Fitting a nanobody to a helical face of a Thermococcus DUF835 protein

The site on this DUF835 domain-containing protein, from an unclassified Thermococcus, poses a problem of mixed chemistry. Its helices present nonpolar and aromatic side chains alongside polar and charged ones, so a binder has to cover the hydrocarbon while replacing the hydrogen bonds that any buried polar groups lose to water. The binder here is a nanobody (VHH). All structures and effects on binding are computed estimates, untested by experiment.

Target sequence: MKIFTLGGASGIFLCDHLEKWELFLTLLNSRKGFVISREPLSFVKRRLGSKEVPVLWLTKVEGENSVHPSRLPYLLQTLVDFMRGEDAPKVVLLDGFEYLVLENGFKPVFKFLTSLKDYALLNNTIVLLPLSKKAFDEREYAMLSKEFPRARSRE

Starting nanobody: QVQLVESGGGLVQAGGSLRLSCAASGRTSDIAAVGWFRQAPGKERDIVAAIAWTVDNTYYADSVKGRFTISRDNAKNTVYLQMNSLKPEDTAVYYCNARLFDRRTDVVTQSWGQGTQVTVSS

Modelled complex:
């Protein structure tokens, strides 16, 4: 079976770190985008080129365009407000999942993701969640795999 | 633009309670979340608790879990920090912070209050 199509999809989709930009930029062609990034804004803007996409840097460095990884309320509400904005299909690149887990623990971040998924489903939004399987124990990865489908660019 | 005014600080004996308020005014429809931070003399400003503006999500620093409760009253544009079982280590200036998101421009900013002193005597 070929990998799933993302046309009419919504929700949260797991992907490899190596595929995250290819998947995001492909979806951005037909969707309004938002990026949560582990890399500084200058690196992200280079990947975006001339595209006007809001970016938040997930970092402990204070700043207007950053969010501390412990501040899940800030992150959740901002993404929900983005989703509820303009009535258009949307895509979010939520990079830094392992960093969020390191800072907050697995359970609080999993709850954050299940809440985020509900809003994504209600608001025609694809959330891409890059992760490395090796960063999680078998029980944690089983929970993630059960809750979220995997996005794949090819089989 | 959002302005934040803290109130409710003061002097209290160890084991006592205080309730801080953070009243927001201006473009309050842009508020995404409100957090309480504190700064003790000679220390960096640290997060205490945070609450999302309309979705159900809160955060507490480990040092205050079970003792402090953050809450909000959106009709009054006010966030509260109920501080119970206070310890001398809680002595600090407490600051309110609002994270703002303008959905028209997709710009994220923040605003800080001026702070309110909390002193816990032994």
């Amino acid at each position: 079976m070929k990998i799933f199509t993302l046309g009419g999809a919504s929700g949260i989709f797991l992907c490899d770190h190596l595929e995250k930009w290819e998947l995001f930029l492909t979806l951005l062609n037909s969707r309004k985008g938002f990026v949560i990034s582990r890399e500084p804004l200058s690196f992200v803007k280079r990947r975006l080129g001339s595209k006007e996409v809001p970016v938040l840097w997930l970092t402990k460095v204070e700043g207007e365009n950053s969010v501390h990884p412990s501040r899940l309320p800030y992150l959740l509400q901002t993404l929900v407000d983005f989703m509820r904005g303009e009535d258009a299909p949307k895509v979010v690149l939520l990079d830094g999942f392992e960093y969020l887990v390191l800072e907050n623990g697995f359970k609080p971040v999993f709850k954050f993701l299940t809440s985020l998924k509900d809003y994504a489903l209600l608001n025609n939004t694809i959330v891409l969640l890059p992760l490395s399987k090796k960063a999680f124990d078998e029980r944690e990865y089983a929970m993630l795999s059960k809750e979220f489908p995997r996005a794949r660019s090819r089989e | 633009q959002v302005q934040l005014v803290e109130s409710g600080g003061g002097l209290v004996q160890a084991g006592g309670s205080l309730r801080l308020s953070c009243a927001a005014s201006g473009r309050t429809s842009d508020i995404a979340a409100v957090g309480w931070f504190r700064q003790a003399p000679g220390k960096e400003r640290d997060i205490v608790a945070a609450i999302a503006w309309t979705v159900d999500n809160t955060y507490y620093a480990d040092s205050v879990k079970g003792r402090f409760t953050i809450s909000r009253d959106n009709a009054k544009n006010t966030v509260y920090l109920q501080m119970n079982s206070l310890k001398p280590e809680d002595t600090a200036v407490y600051y309110c912070n609002a994270r703002l998101f303008d959905r028209r421009t997709d710009v994220v900013t923040q605003s800080w209050g001026q702070g309110t002193q909390v002193t816990v005597s032994s």

Numbering is sequential along each chain and follows no antibody scheme. In the starting model, all three binding loops (CDR1 to CDR3) meet the target helix that carries Pro73, Tyr74 and Gln77. Each trial mutates the baseline, meaning the best design so far, and is judged against it.

1. F101Q replaces a CDR3 phenylalanine that rests against the target's Phe34, Thr78, Asp81 and Phe82. The sequence containing F101Q is predicted to bind far more loosely. No reliable model of its complex emerges, but a flexible, polar amide is plausibly a poor substitute for a ring beside the target's phenylalanines. The starting design remains the baseline.

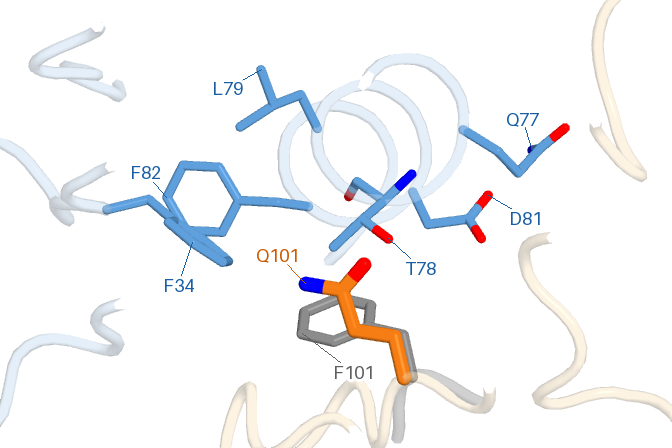
F101Q is laid onto the earlier pose, with the old side chain gray, the new one orange, and target residues including Phe34, Thr78 and Phe82 blue. The close-ups each come from a single predicted structure, whose polar contacts are dashed; the text counts only contacts that most of the models share.

2. A52S adds a hydroxyl to Ala52 of CDR2, which touches the target's Pro73. The predicted outcome is a large loss of affinity. The variant cannot be placed with confidence, although one possible reason is the cost of stripping water from a hydroxyl in a tight space. The binder keeps Ala52.

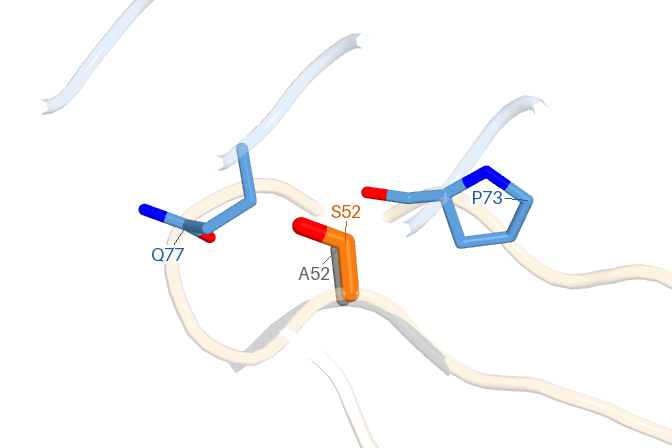
A52S is overlaid on the earlier pose beside target Pro73 and Gln77.

3. Here A52V is examined, giving the same alanine beside target Pro73 a branched, nonpolar side chain. Predicted binding is greatly diminished, and the mutation is dropped. The new contacts are uncertain, but valine adds no polarity, so lack of room is the likelier explanation.

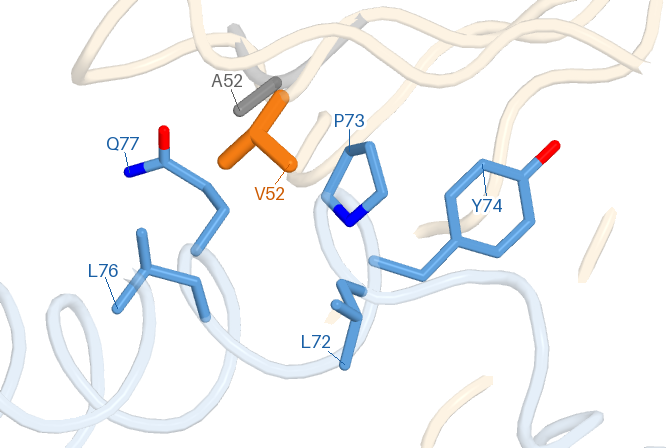
A52V is overlaid on the earlier pose near target Pro73, Tyr74 and Gln77.

4. T54S/N57D alters CDR2, where Thr54 hydrogen-bonds to target Gln77 and Asn57 lies against target Pro73 and Leu76. Compared with the baseline, the pair produces much looser predicted binding and is discarded. The bound geometry is unresolved. Aspartate may put a charge against nonpolar surface, and serine lacks a methyl that could steady the loop, but their effects cannot be separated.

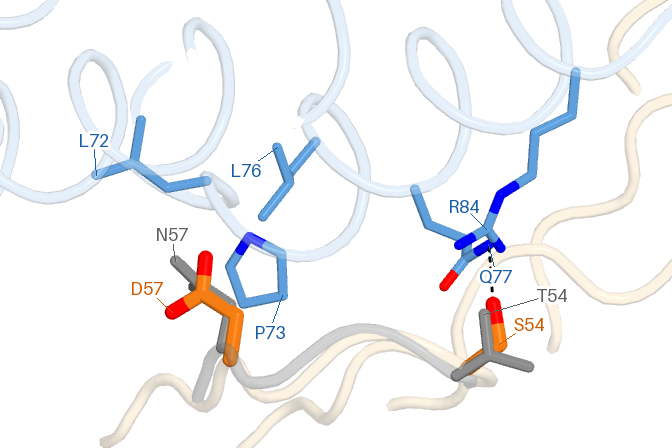
T54S/N57D is shown with target Pro73, Leu76, Gln77 and Arg84.

5. Y59M/R99S changes CDR2 and CDR3 together. The binder's Tyr59 touches target Ser70 and Pro73, while its Arg99 leans on target Tyr74 and hydrogen-bonds to the backbone of target Ser66. This sequence is expected to bind far more loosely, so the baseline stands. Without a trustworthy pose, one can only suggest that losing the ring, the long arginine chain or both leaves the helix less well covered.

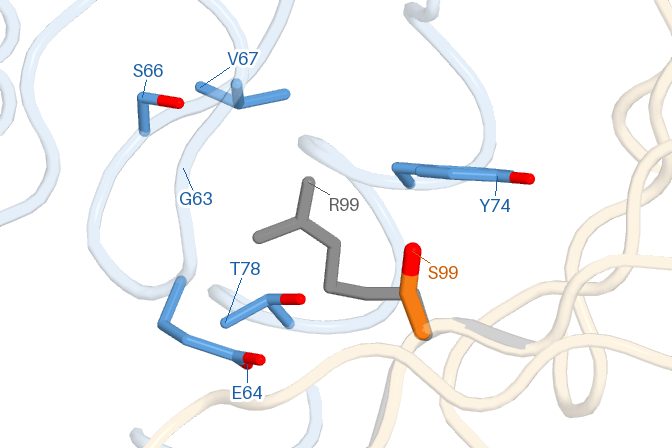
R99S is overlaid on the earlier pose near target Glu64, Ser66 and Tyr74.

6. N57F puts an aromatic ring in place of the CDR2 amide that touches target Pro73 and Leu76. The predicted outcome is a gain of affinity. Phe57 keeps those contacts and reaches target Leu72 and Phe112, probably because a large nonpolar face suits this hydrophobic patch. Nearby, binder Ala50 gains contact with target Pro73, and binder Ala52 with target Gln77. N57F enters the baseline.

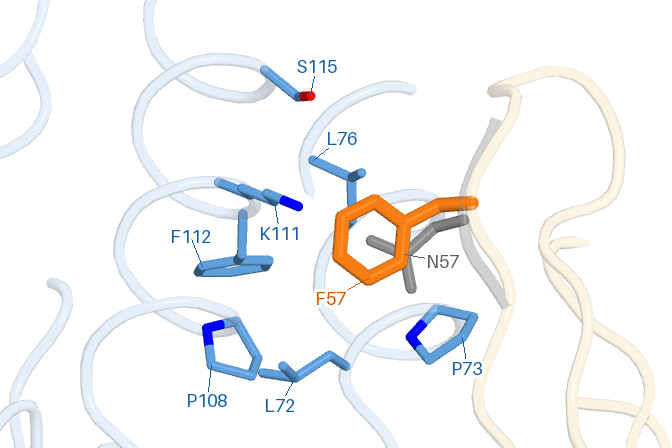
N57F is shown among target Leu72, Pro73, Leu76 and Phe112.

7. Here A32S/F101Y is examined. Ala32 of CDR1 touches target Gln77, and Phe101 of CDR3 meets target Phe34, Thr78, Asp81 and Phe82. Predicted binding is enhanced, and both mutations are carried forward. Ser32 now hydrogen-bonds to target Asp81, while Tyr101 keeps the ring's contacts except that with Phe34. Binder Arg99 loses a hydrogen bond to the backbone of target Glu64. Pairing a hydroxyl with a carboxylate may explain the gain, but neither mutation is tested alone.

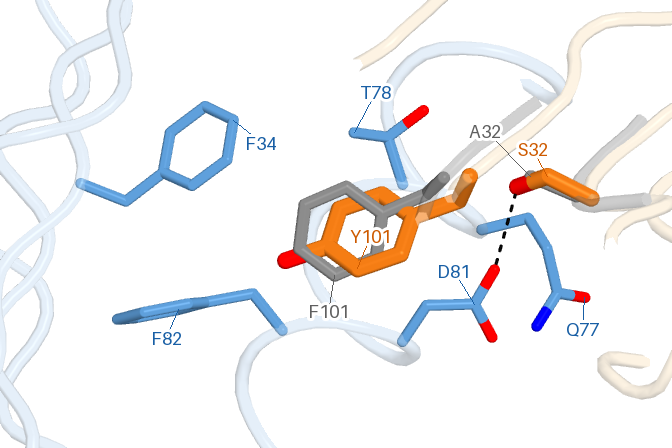
A32S/F101Y is shown with target Phe34, Gln77, Thr78, Asp81 and Phe82.

8. A52T places a branched, hydroxyl-bearing residue where the binder's alanine now touches target Pro73 and Gln77. Relative to the baseline, it produces far looser computed binding and is rejected. Threonine touches the same residues, so the contacts do not explain the loss. Crowding or the burial of a polar group could be responsible.

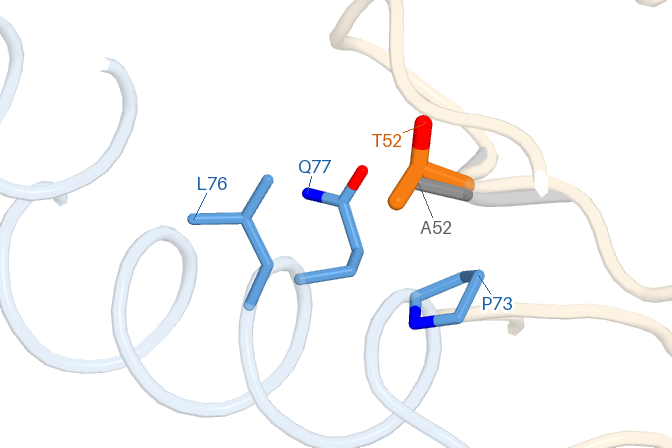
A52T is shown beside target Pro73, Leu76 and Gln77.

9. A52S is tried on the current baseline, replacing the same alanine against target Pro73 and Gln77. The sequence containing it is predicted to bind much more loosely. Yet Ser52 stays against Gln77 and forms a hydrogen bond to the backbone of Pro73. A new hydrogen bond need not be a net gain, since it may fail to repay the cost of dehydrating and accommodating the hydroxyl. Alanine stays.

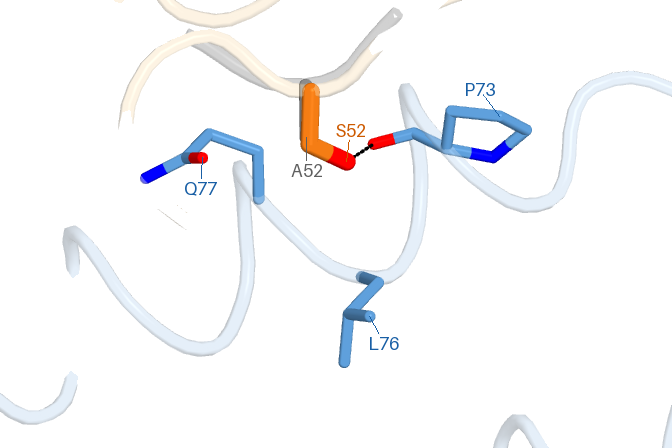
A52S is shown beside target Pro73, Leu76 and Gln77.

10. A52F attaches a phenyl ring to the binder methyl that meets target Pro73 and Gln77. The predicted outcome is a large loss of affinity, leaving the baseline unchanged. No dependable pose is found. A ring this close to the helix would probably push CDR2 away from it.

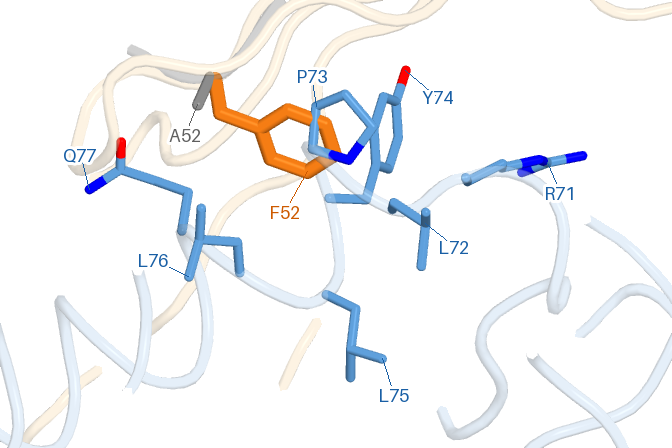
A52F is overlaid on the earlier pose along target Arg71 to Gln77.

11. Here A33L is examined, enlarging a CDR1 alanine that sits against target Tyr74. Modelled binding is sharply diminished, and alanine is retained. Where leucine would lie is uncertain. Its chemistry suits an aromatic neighbour, which suggests that size or shape is the difficulty.

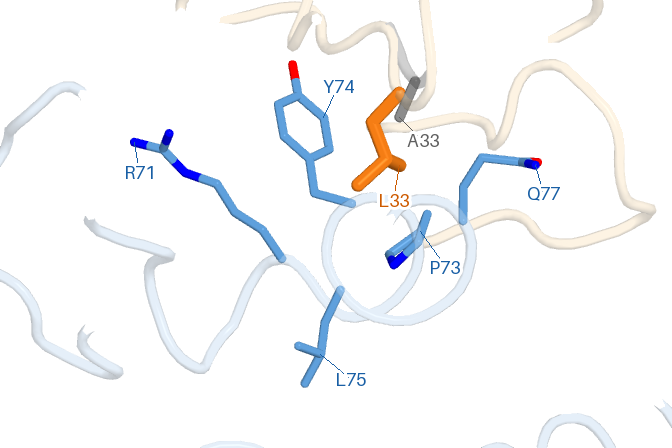
A33L is overlaid on the earlier pose near target Pro73, Tyr74 and Gln77.

12. A50L/A52F enlarges two CDR2 alanines: Ala50, which touches target Pro73 and Tyr74, and Ala52, which touches target Pro73 and Gln77. Against the baseline, the pair gives far looser predicted binding and is set aside. The complex cannot be modelled reliably, though crowding is plausible. Because A52F alone is already damaging, the trial says little about A50L.

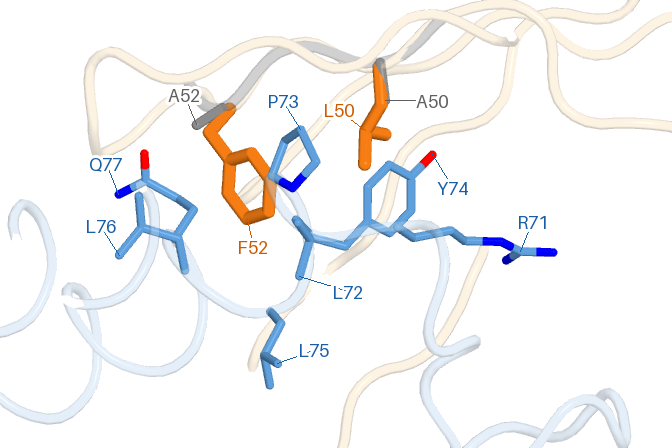
A50L/A52F is overlaid on the earlier pose along target Arg71 to Gln77.

13. Q110W replaces a CDR3 glutamine joined to target Glu64 by a hydrogen bond involving the backbone. The resulting sequence is expected to bind far more loosely and is not kept. Trp110 lacks that bond and only grazes target Glu62, Gly63, Glu64 and Ser66. This polar, acidic loop seems to offer a bulky indole little surface to settle on.

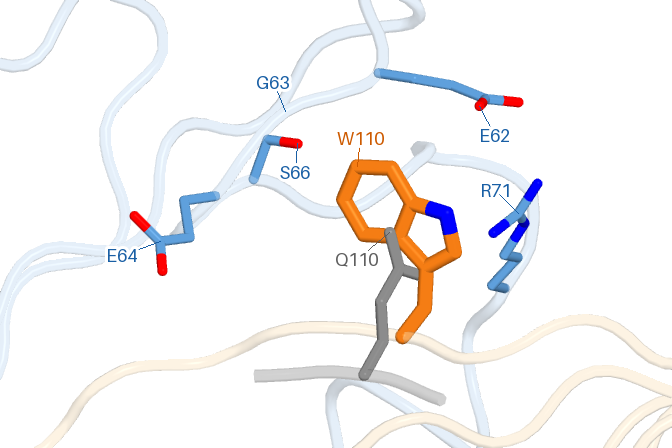
Q110W is shown with target Glu62, Gly63, Glu64, Ser66 and Arg71.

14. F57V shrinks the CDR2 residue that spans target Leu72, Pro73, Leu76 and Phe112. The predicted outcome is a large loss of affinity. Val57 still touches Pro73 and Leu76 but falls short of Leu72 and Phe112. Nonpolar character apparently needs to come with reach here, and the binder keeps Phe57.

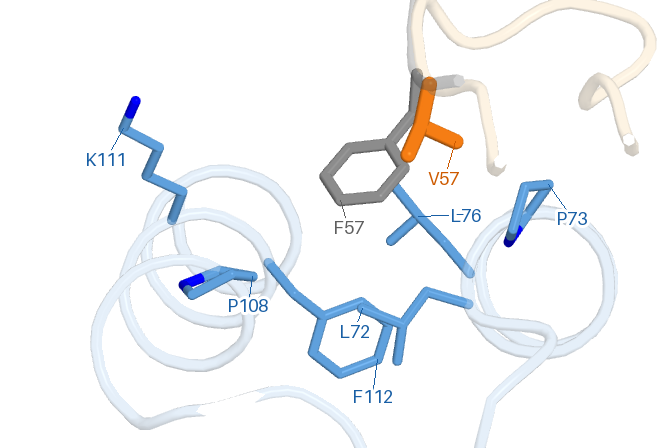
F57V is shown among target Leu72, Pro73, Leu76 and Phe112.

15. Here A98P/V108R is examined in CDR3, where Ala98 just brushes target Tyr74 and Val108 rests on target Leu56. Predicted binding is greatly diminished, and neither mutation is adopted. The placement of the variant is doubtful. Proline could distort the base of the loop, arginine could spoil a nonpolar contact, or both could contribute.

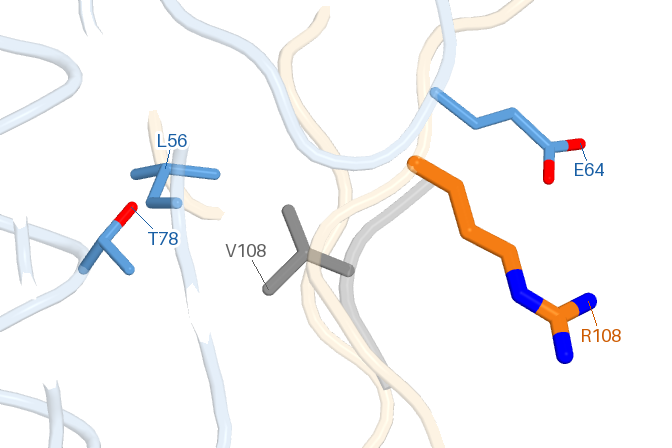
V108R is shown with target Leu56, Glu64 and Thr78.

16. V55H/R99V alters CDR2 and CDR3. Binder Val55 nestles among target Leu76, Gln77, Val80 and Tyr119, with a backbone hydrogen bond to Gln77, while binder Arg99 contacts target Tyr74 and the Ser66 backbone. Compared with the baseline, the pair produces much looser computed binding and is dropped. No convincing pose shows why. Histidine may fit the largely nonpolar niche poorly, or valine may be too short to cover Tyr74.

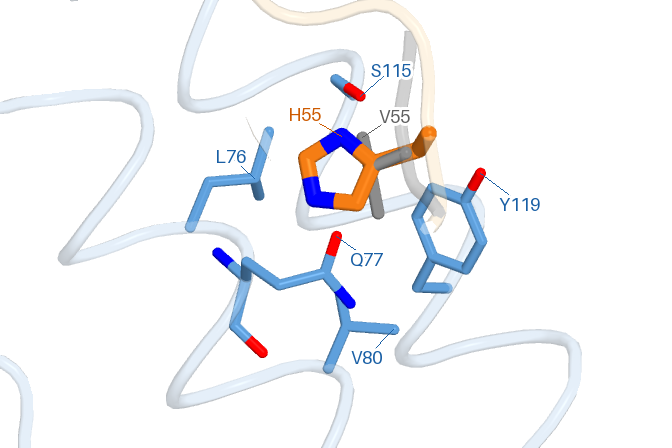
V55H is overlaid on the earlier pose near target Leu76, Gln77, Val80 and Tyr119.

17. N97Y replaces a CDR3 asparagine that lies against target Tyr74 and holds it through backbone and side-chain hydrogen bonds. The sequence containing N97Y is predicted to bind far more loosely. Tyr97 still touches Tyr74, but the hydrogen bonds are gone, suggesting that the compact amide provides a geometry the ring cannot. Asn97 remains in the baseline.

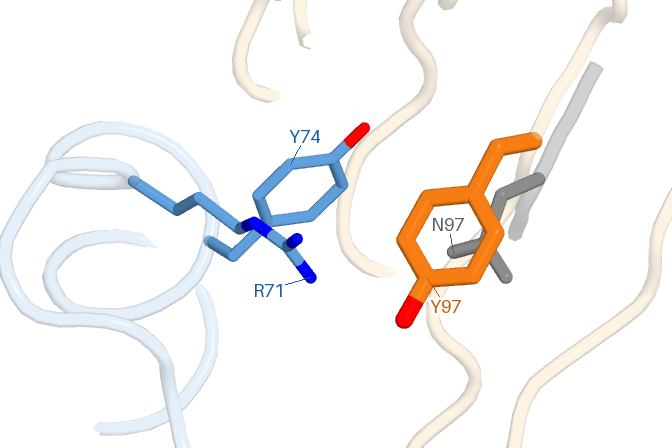
N97Y is shown beside target Arg71 and Tyr74.

18. R99L substitutes leucine for the CDR3 arginine that leans on target Tyr74 and hydrogen-bonds to the backbone of target Ser66. The predicted outcome is a gain of affinity, and R99L joins the baseline. Leu99 keeps the Tyr74 contact and gives up the hydrogen bond. Binder Val107 now touches target Glu64, and binder Val108 forms backbone hydrogen bonds with target Asn65. Meanwhile, binder Ala52 loses contact with target Pro73, and binder Asp106 loses its salt bridge to target Lys32. Leucine may cover the tyrosine without burying a charge, while letting CDR3 settle against the target's loop.

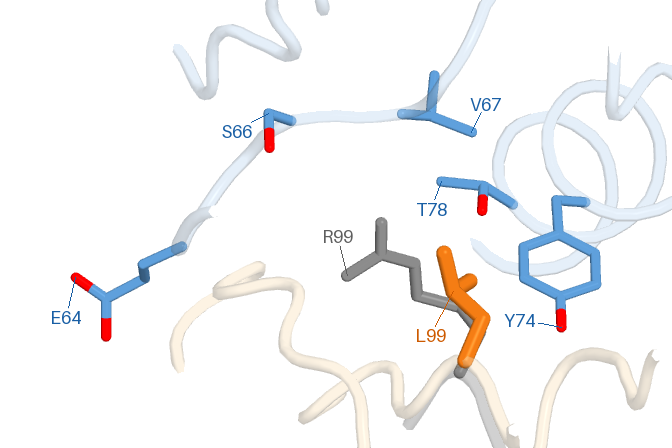
R99L is shown with target Glu64, Ser66, Val67, Tyr74 and Thr78.

The best design overall carries A32S/N57F/R99L/F101Y. It is predicted to bind far more tightly than the starting nanobody, and its interface is modelled with confidence.

Final nanobody: QVQLVESGGGLVQAGGSLRLSCAASGRTSDISAVGWFRQAPGKERDIVAAIAWTVDFTYYADSVKGRFTISRDNAKNTVYLQMNSLKPEDTAVYYCNALLYDRRTDVVTQSWGQGTQVTVSS

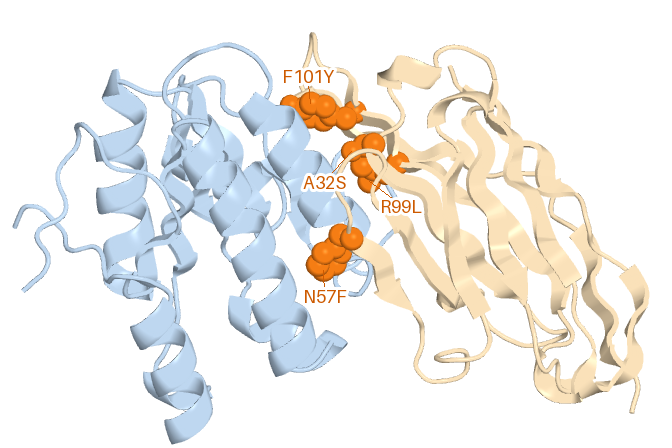
The whole final complex is shown with the target pale blue, the binder pale orange, and side chains that differ from the start as orange spheres.

The predictions favor a binder that wraps the target's Pro73, Tyr74 and Gln77 closely and extends larger side chains onto the nonpolar surface around them. Binder position 57 does best with an aromatic ring that reaches target Leu72 and Phe112, position 99 with leucine against target Tyr74, and position 101 with an aromatic ring beside target Phe82. The binder's Val55 and Val108 supply further nonpolar contact, although they are tested only in paired mutations.

The favored polar residues have well-placed partners: binder Asn97 with target Tyr74, binder Thr54 with target Gln77 and Arg84, and binder Gln110 with target Ser66 and Arg71. Binder Ser32, bonded to target Asp81, is favored at least in combination with F101Y.

Close to the helix, the predictions favor alanine at binder position 33 and especially at 52, where serine, threonine, valine and phenylalanine all fare much worse. They argue against adding bulk at either position, shortening 57 to valine, exchanging the ring at 101 for an amide, or replacing the amides at 97 and 110 with large rings.